# Recognition of a GST N-terminal domain-containing protein by an antibody Fv

The site on this bacterial GST N-terminal domain-containing protein posed a problem of mixed chemistry. Nonpolar side chains on helices lay beside loops rich in amides and charges, so a binder had to cover the former while replacing any water it stripped from the latter.

Target sequence: MKLELFYYDACPFCQLVLGVIDELNIAVDYCNIQESMEHLNRLTSDTGRRTVPCLYIDNKPMFESSDIVDWLKENQSKLQKKA

Starting Fv: VH: EVQLQQSGPDLVKPGASVKISCKTSGYLSDYDTLHWVKQSHGKSLEWIGGIDILLNTTSYNQKFKDKATMTVDKSSSTGYMELRSLTSEDSAVYYCTRLVFKEGDDHFRRYWGQGTLVTVSS VL: DIQMTQTTSSLSASLGDRVTITCSASQGAFGFLNWYQQKPDGTVKLLIYYMDELASGVPSRFSGSGSGTDYSLTISNLEPEDIATYYCQQYHGYLYTFGGGTKLEIK

In silico complex, binder last:
Amino acid sequence: MKLELFYYDACPFCQLVLGVIDELNIAVDYCNIQESMEHLNRLTSDTGRRTVPCLYIDNKPMFESSDIVDWLKENQSKLQKKA
Amino acid sequence: EVQLQQSGPDLVKPGASVKISCKTSGYLSDYDTLHWVKQSHGKSLEWIGGIDILLNTTSYNQKFKDKATMTVDKSSSTGYMELRSLTSEDSAVYYCTRLVFKEGDDHFRRYWGQGTLVTVSS
Amino acid sequence: DIQMTQTTSSLSASLGDRVTITCSASQGAFGFLNWYQQKPDGTVKLLIYYMDELASGVPSRFSGSGSGTDYSLTISNLEPEDIATYYCQQYHGYLYTFGGGTKLEIK
Repeated sequence: MKLELFYYDACPFCQLVLGVIDELNIAVDYCNIQESMEHLNRLTSDTGRRTVPCLYIDNKPMFESSDIVDWLKENQSKLQKKA
Repeated sequence: EVQLQQSGPDLVKPGASVKISCKTSGYLSDYDTLHWVKQSHGKSLEWIGGIDILLNTTSYNQKFKDKATMTVDKSSSTGYMELRSLTSEDSAVYYCTRLVFKEGDDHFRRYWGQGTLVTVSS
Repeated sequence: DIQMTQTTSSLSASLGDRVTITCSASQGAFGFLNWYQQKPDGTVKLLIYYMDELASGVPSRFSGSGSGTDYSLTISNLEPEDIATYYCQQYHGYLYTFGGGTKLEIK
């Protein structure tokens, strides 16, 4: 299962999700929209929004930090861990 | 409309400290941030630092890390900035500003206080 | 170390004019650029965020544009209340950097 988190550092809701990812030790690709025009363009092209946090799960976007946190907690046993 | 009310002007001696308050209307959400900005007479705006309430962290412009201390009292929805070891170069108007976050909303909402004049006497 | 440059420090225009104020970043801003208005009494408010999004309550005669390092604020029909100094501002990570400002005066 491929996970990509779209975020920027100063976003408080992004920091909530980042904290859960670190606590659960889940392997996630980090897509900072302030550091890469490619990531920003992908988010806006796919979703029509630049709303973060956004977790892509096998290329399907999921919004809302509470939904993302719940999903990560519910699915953690099937997710790849960081090395 | 969000309103930020800052404490009144201060005339202070060199070497002293001053503490500026910034009371915001309504309650200050954990997801909002408070920032402080300096403007010396006839000069540009200069970012001092900000408080992320959710993370309980502060970020400072390196220029100000030894000059300013920012705090927040969530129960009174009031931010504070203390400036220490004042010199004439600290004479300026100081603004507080609030960035309001709503989840699921990509609108950027930033509100400013009226400014607080600090004058360091010779 | 991001620097923001507003090369025009002062600009005079007539009522009803279309006015453009420019701002250049030392490195790409990815559209994370805001515009602020400071009235002569010191009051500051947000006009434009994310390069081209109009802030709530701001008249539609204000607009923003740009790409890469070069950004503009446009006033399509200058009114007396538009006498102000206009600042661009970029943020990246936790760093906030303002331009030097452009003072707009009405002839």

All structures and outcomes described here were computed, not measured. Residues are numbered sequentially along each chain, without an antibody numbering scheme. Binder residues carry the label VH or VL; all others belong to the target. Each mutant was made from the best design so far, called the working design.

## Mutant 1

The substitution of VH glycine 104 to glutamine altered a residue that only grazed target Arg49, Thr51 and Glu64. Next to the working design, the mutant was predicted to bind about equally well, and it was not kept. The glutamine merely brushed Thr51 and Glu64, and new packing elsewhere, against Leu16 and Tyr8, brought no evident benefit.

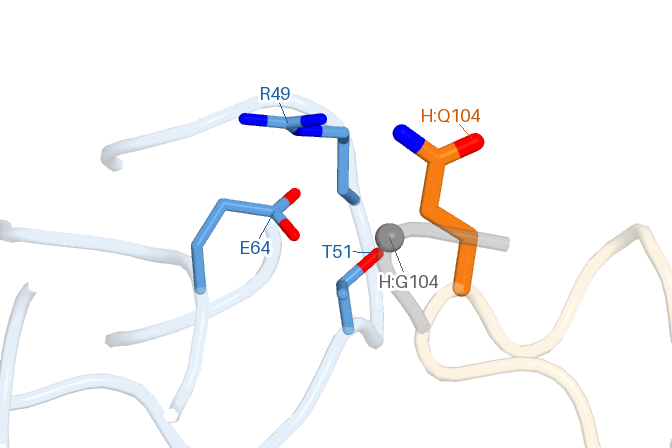
VH glycine 104 (gray) to glutamine (orange), with target Arg49, Thr51 and Glu64 in blue. Throughout, dashed lines are the polar contacts of just the one model drawn; the text counts only contacts that most of the models share.

## Mutant 2

VL glycine 93, whose backbone hydrogen-bonded to target Gln34, was changed to serine. The mutant's affinity was estimated to be far lower than that of the working design. No reliable binding geometry emerged. The loop may have needed glycine's small size or its unusual backbone freedom.

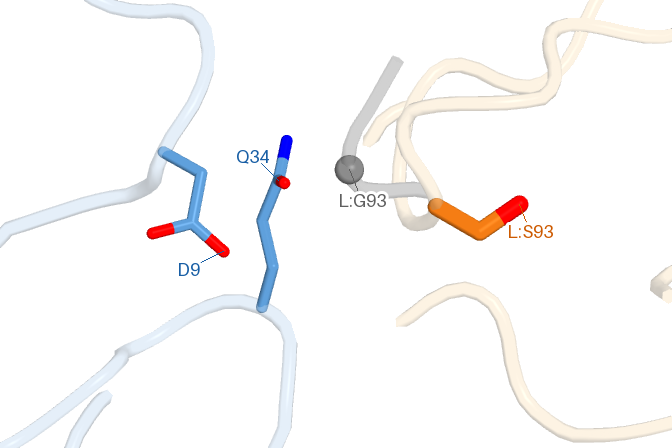
VL glycine 93 to serine, with target Asp9 and Gln34.

## Mutant 3

VH leucine 54 to phenylalanine was combined with VL tyrosine 50 to lysine. The original residues lay against target Pro12 and Arg50, respectively. The prediction marked this as a much poorer binder, with no dependable orientation. Lysine could have repelled Arg50, but the effects of the two substitutions could not be separated.

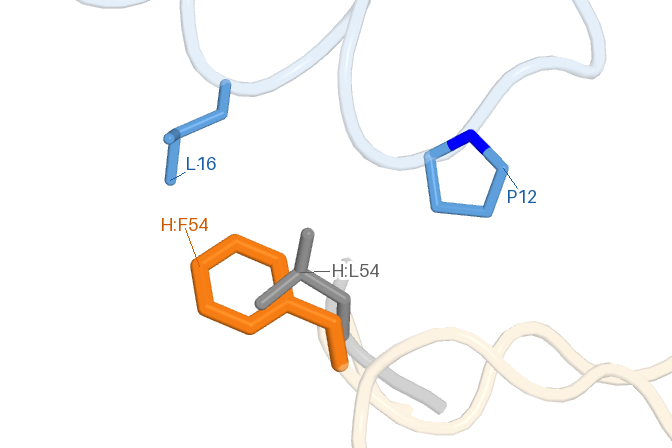
VH leucine 54 to phenylalanine, overlaid on the working design's pose, with target Pro12 and Leu16.

## Mutant 4

VH tyrosine 31 to arginine replaced a ring resting on target Phe13, while VL glycine 93 to proline altered the backbone bonded to Gln34. Once both were introduced, the modelled interaction weakened and its geometry became uncertain. Proline restricts the backbone and lacks an amide hydrogen, a plausible liability here, although the arginine may have contributed.

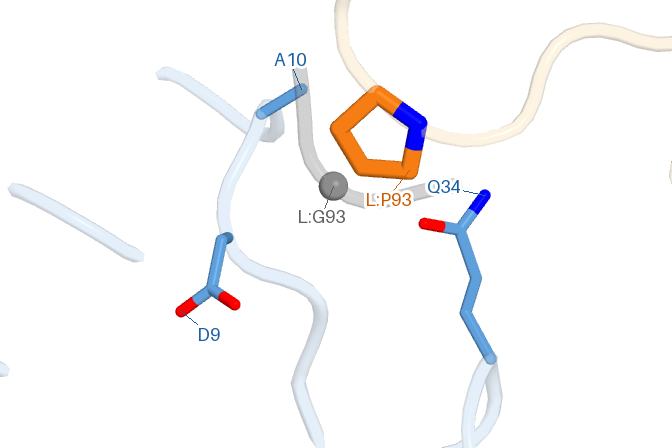
VL glycine 93 to proline, with target Asp9, Ala10 and Gln34.

## Mutant 5

VL tyrosine 50, which lay against target Arg50, was changed to leucine. With this substitution, the binder's predicted hold loosened, and new contacts could not be assigned. Aromatic rings pair favorably with arginine's flat, cationic guanidinium group, an interaction that leucine presumably could not replace.

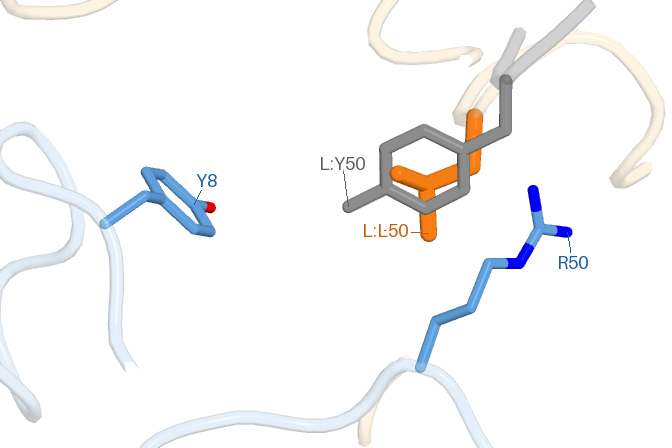
VL tyrosine 50 to leucine, with target Tyr8 and Arg50.

## Mutant 6

VH aspartate 105 to alanine accompanied VL aspartate 52 to phenylalanine. The former aspartate had no persistent target contact, and the latter only skimmed Arg50. Of the two designs, the better predicted binder was the working design. The mutant could not be placed reliably, and such sparse contacts did not explain the loss.

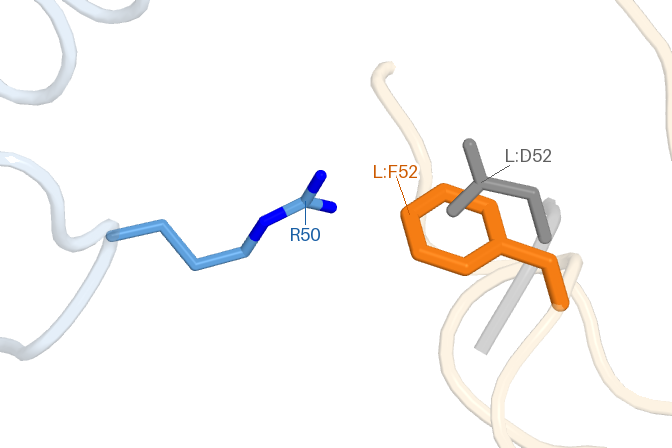
VL aspartate 52 to phenylalanine, with target Arg50.

## Mutant 7

VH tyrosine 31 to glycine removed the ring adjoining target Phe13, and VL alanine 29 to isoleucine enlarged a residue without steady target contact. Beside the working design, the mutant was predicted to bind far worse, in no well-defined position. Lost packing, crowding within the VL loop, or both could have been responsible.

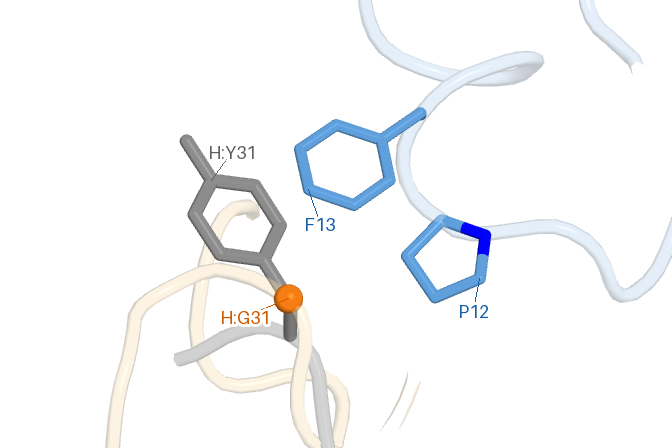
VH tyrosine 31 to glycine, with target Pro12 and Phe13.

## Mutant 8

VL phenylalanine 32, nestled against target Ile33 and Gln34, was changed to leucine. Estimated affinity fell far below that of the working design, and no trustworthy complex was obtained. Since leucine is also hydrophobic, the ring's size and flat shape probably mattered.

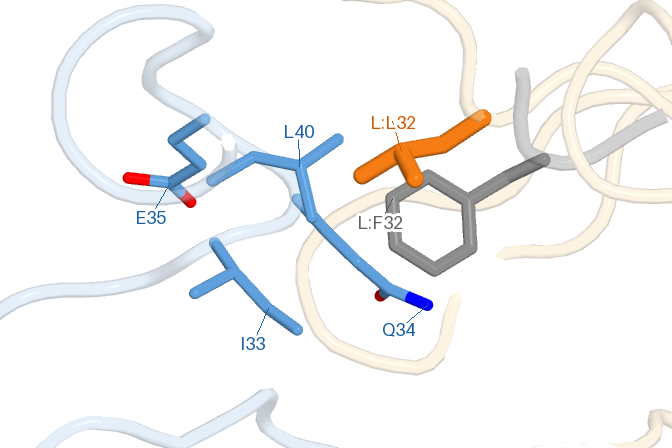
VL phenylalanine 32 to leucine, with target Ile33, Gln34, Glu35 and Leu40.

## Mutant 9

VH serine 29 to threonine was paired with VH threonine 33 to isoleucine. Neither original residue touched the target consistently. The prediction identified a better binder, which became the working design.

VH Ile33 now packed against target Pro12, as did VH Asp52 and VH Leu55, while VH Thr29 made no steady contact. Fuller enclosure of the nonpolar proline ring was the likely benefit, though neither substitution was tried alone.

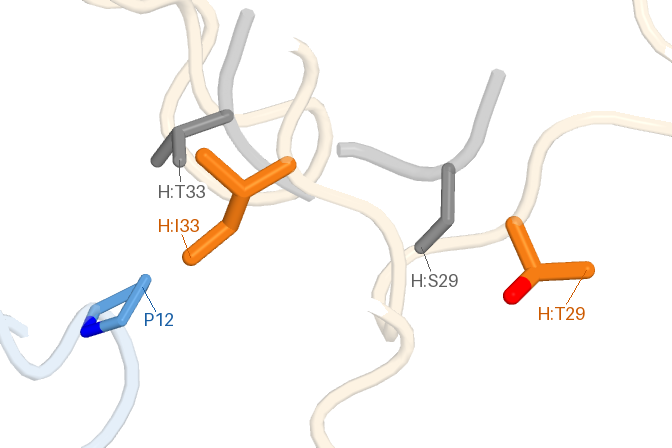
VH threonine 33 to isoleucine and VH serine 29 to threonine, with target Pro12.

## Mutant 10

VL histidine 92 was changed to asparagine. The histidine had leaned on target Gln34 and hydrogen-bonded both to its backbone and to Glu35. Once asparagine was introduced, the computed interaction weakened. The smaller side chain scarcely reached Gln34, and a bond from the VH Gly104 backbone to Arg49 also disappeared. In this background, the losses apparently outweighed new packing of VL Tyr91 against Gln34.

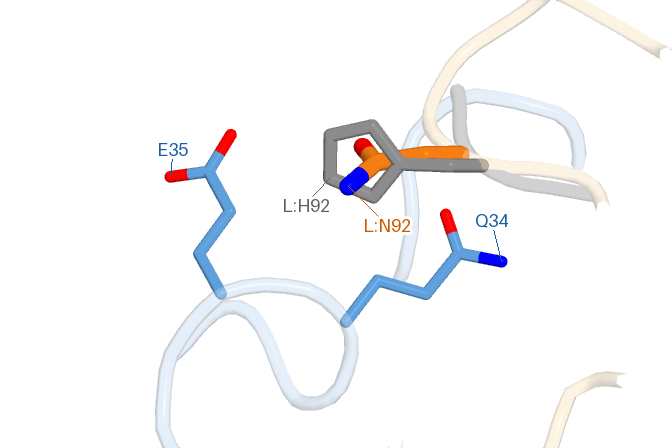
VL histidine 92 to asparagine, with target Gln34 and Glu35.

## Mutant 11

VL histidine 92 to asparagine was repeated alongside VL phenylalanine 30 to isoleucine, replacing a ring that covered target Gln34, Glu35 and Met37. With both, the predicted hold loosened greatly, leaving no credible bound arrangement. The loss exceeded that from asparagine alone, suggesting that isoleucine was a poor substitute for the broad ring.

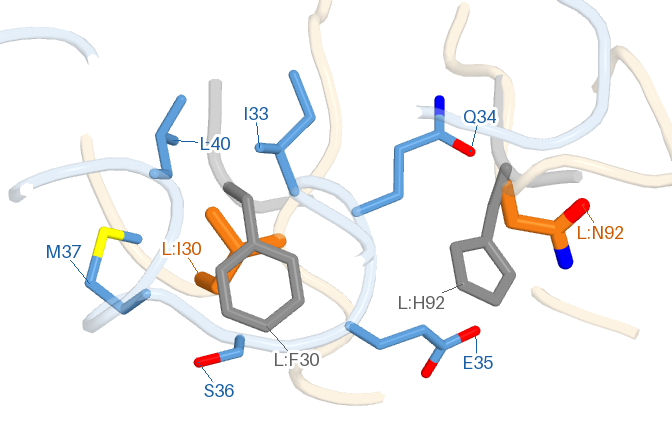
VL phenylalanine 30 to isoleucine and VL histidine 92 to asparagine, overlaid on the working design's pose, with target Ile33 through Met37 and Leu40.

## Mutant 12

VL tyrosine 91, whose backbone hydrogen-bonded to target Gln34, was changed to glutamine. Of the two designs, the better predicted binder was the mutant, which was carried forward. Glutamine preserved the backbone bond and added a side-chain bond to Gln34, a likely source of the gain, since amides can both donate and accept. VL Phe32 also gained packing against Tyr8, and VL Tyr94 a hydrogen bond to Gln15.

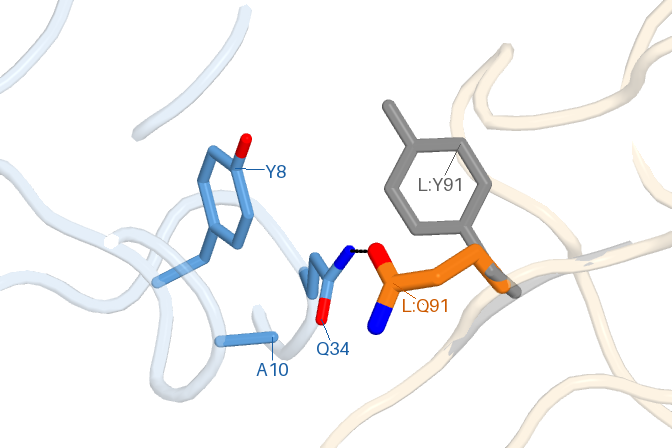
VL tyrosine 91 to glutamine, with target Tyr8, Ala10 and Gln34.

## Mutant 13

VH phenylalanine 108 to tyrosine was combined with VL phenylalanine 32 to valine. The VH ring had no lasting target contact, whereas the VL ring met Tyr8, Ile33 and Gln34. Next to the working design, the mutant was expected to bind worse. Valine hardly reached Gln34, VL Gln91 lost its backbone bond to that residue, and VH Tyr108 gained no contact. The missing VL ring was the likelier cause.

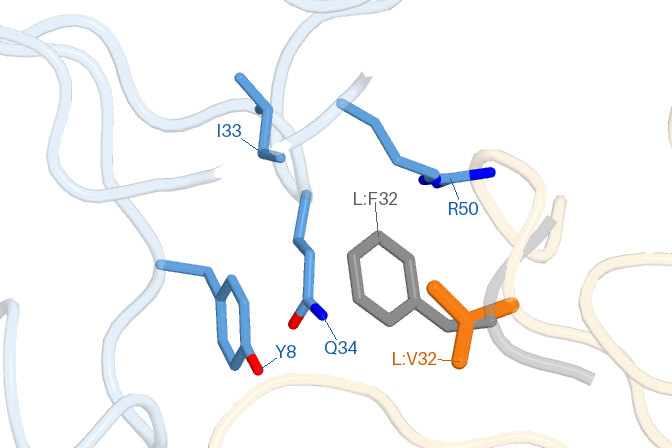
VL phenylalanine 32 to valine, with target Tyr8, Ile33, Gln34 and Arg50.

## Mutant 14

VH aspartate 52 to methionine accompanied VH glutamate 103 to aspartate. VH Asp52 had touched target Pro12; VH Glu103 had contacted Phe13, Glu64 and Ser65, hydrogen-bonding to the serine's backbone and side chain. The mutant's affinity was estimated to be higher than that of the working design, and both substitutions were kept.

Methionine spread across Ala10, Pro12 and Gln15. The shorter acid retained its contacts and added a bond to the Ser66 backbone, despite remaining near the like charge of Glu64. VH Tyr31 gained Pro12 and Leu16, while VH Leu54 and VH Leu55 withdrew from Pro12. Better nonpolar cover, better hydrogen bonding, or both may have helped.

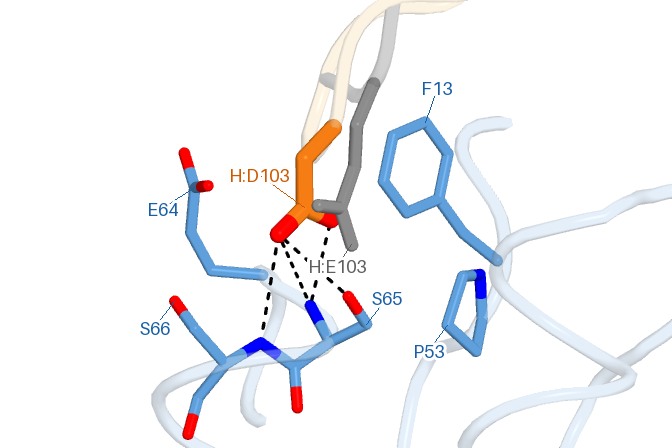
VH glutamate 103 to aspartate, with target Phe13, Pro53, Glu64, Ser65 and Ser66.

## Mutant 15

VH tyrosine 31 to glycine was joined with VL histidine 92 to asparagine. The tyrosine had covered target Pro12, Phe13 and Leu16; the histidine had touched Gln34 and bonded to Glu35. The prediction indicated a roughly neutral change, which was not adopted.

Both replacements made only glancing contact, and VL Gly93 lost a backbone bond to Ala10. However, VH Leu54 regained Pro12, VH Asp106 bonded to the Arg50 backbone, and VL Tyr94 met Ala10. These gains may have compensated, but the contacts did not fully explain the tolerance.

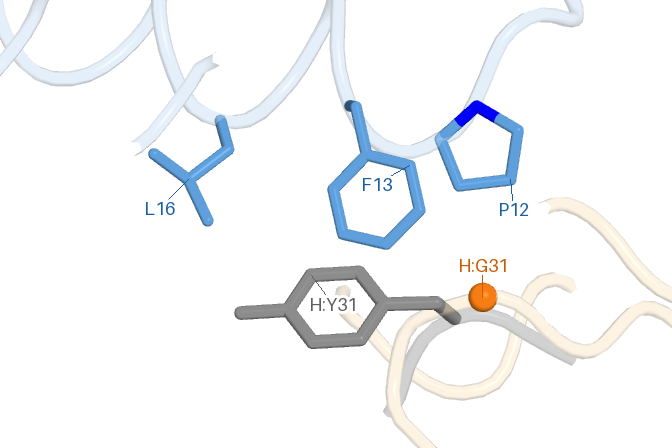
VH tyrosine 31 to glycine, with target Pro12, Phe13 and Leu16.

## Mutant 16

VH aspartate 105 to serine was paired with VL phenylalanine 30 to tyrosine. The aspartate had brushed target Thr51, and the ring had spanned Gln34 through Met37 and Leu40. Once both were introduced, the modelled interaction persisted essentially unaltered, and the working design stood. The contacts were the same, suggesting that either ring suited this surface.

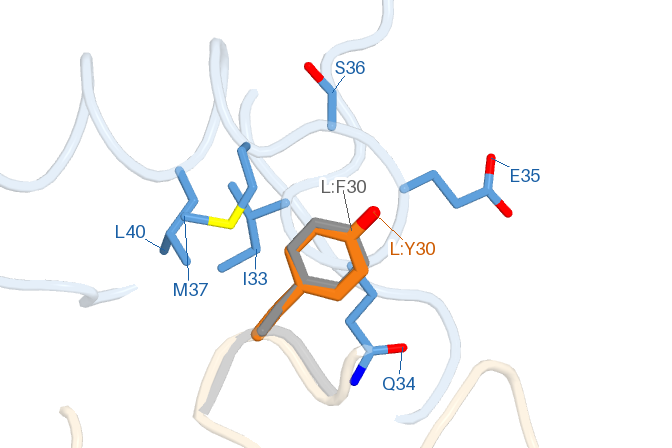
VL phenylalanine 30 to tyrosine, with target Ile33 through Met37 and Leu40.

## What the site favored

The best design was mutant 14, predicted to bind far better than the starting Fv. It had acquired Thr29, Ile33, Met52 and Asp103 in VH, and Gln91 in VL.

Final Fv: VH: EVQLQQSGPDLVKPGASVKISCKTSGYLTDYDILHWVKQSHGKSLEWIGGIMILLNTTSYNQKFKDKATMTVDKSSSTGYMELRSLTSEDSAVYYCTRLVFKDGDDHFRRYWGQGTLVTVSS VL: DIQMTQTTSSLSASLGDRVTITCSASQGAFGFLNWYQQKPDGTVKLLIYYMDELASGVPSRFSGSGSGTDYSLTISNLEPEDIATYYCQQQHGYLYTFGGGTKLEIK

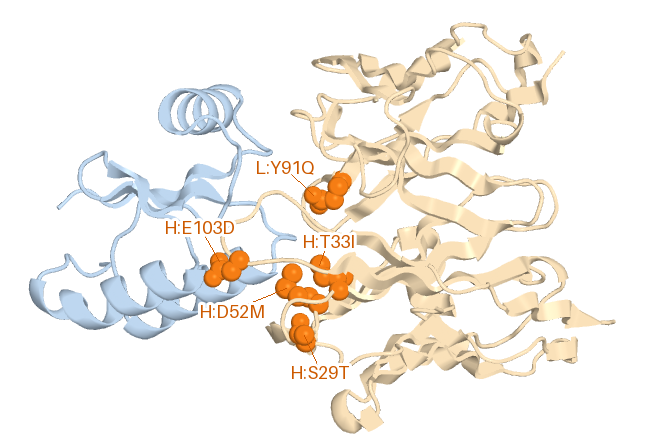
The final complex, with the target pale blue, the binder pale orange and the substituted side chains as orange spheres.

The predictions favored nonpolar cover around target Pro12, supplied by VH Ile33, VH Met52 and VH Phe101, and a short acid at VH 103 bonding to Ser65 and Ser66. The VH substitutions came in pairs, so their individual shares remained uncertain. Around target Gln34, the preference was for aromatic rings at VL 30 and VL 32, glutamine at VL 91 and glycine at VL 93, with VL Tyr50 facing Arg50. VH Tyr31 and VL His92 contacted the target but appeared dispensable in the improved interface.

The changes to avoid, on these predictions, were aliphatic replacements for the rings at VL 30, VL 32 and VL 50, and the addition of a side chain at VL 93.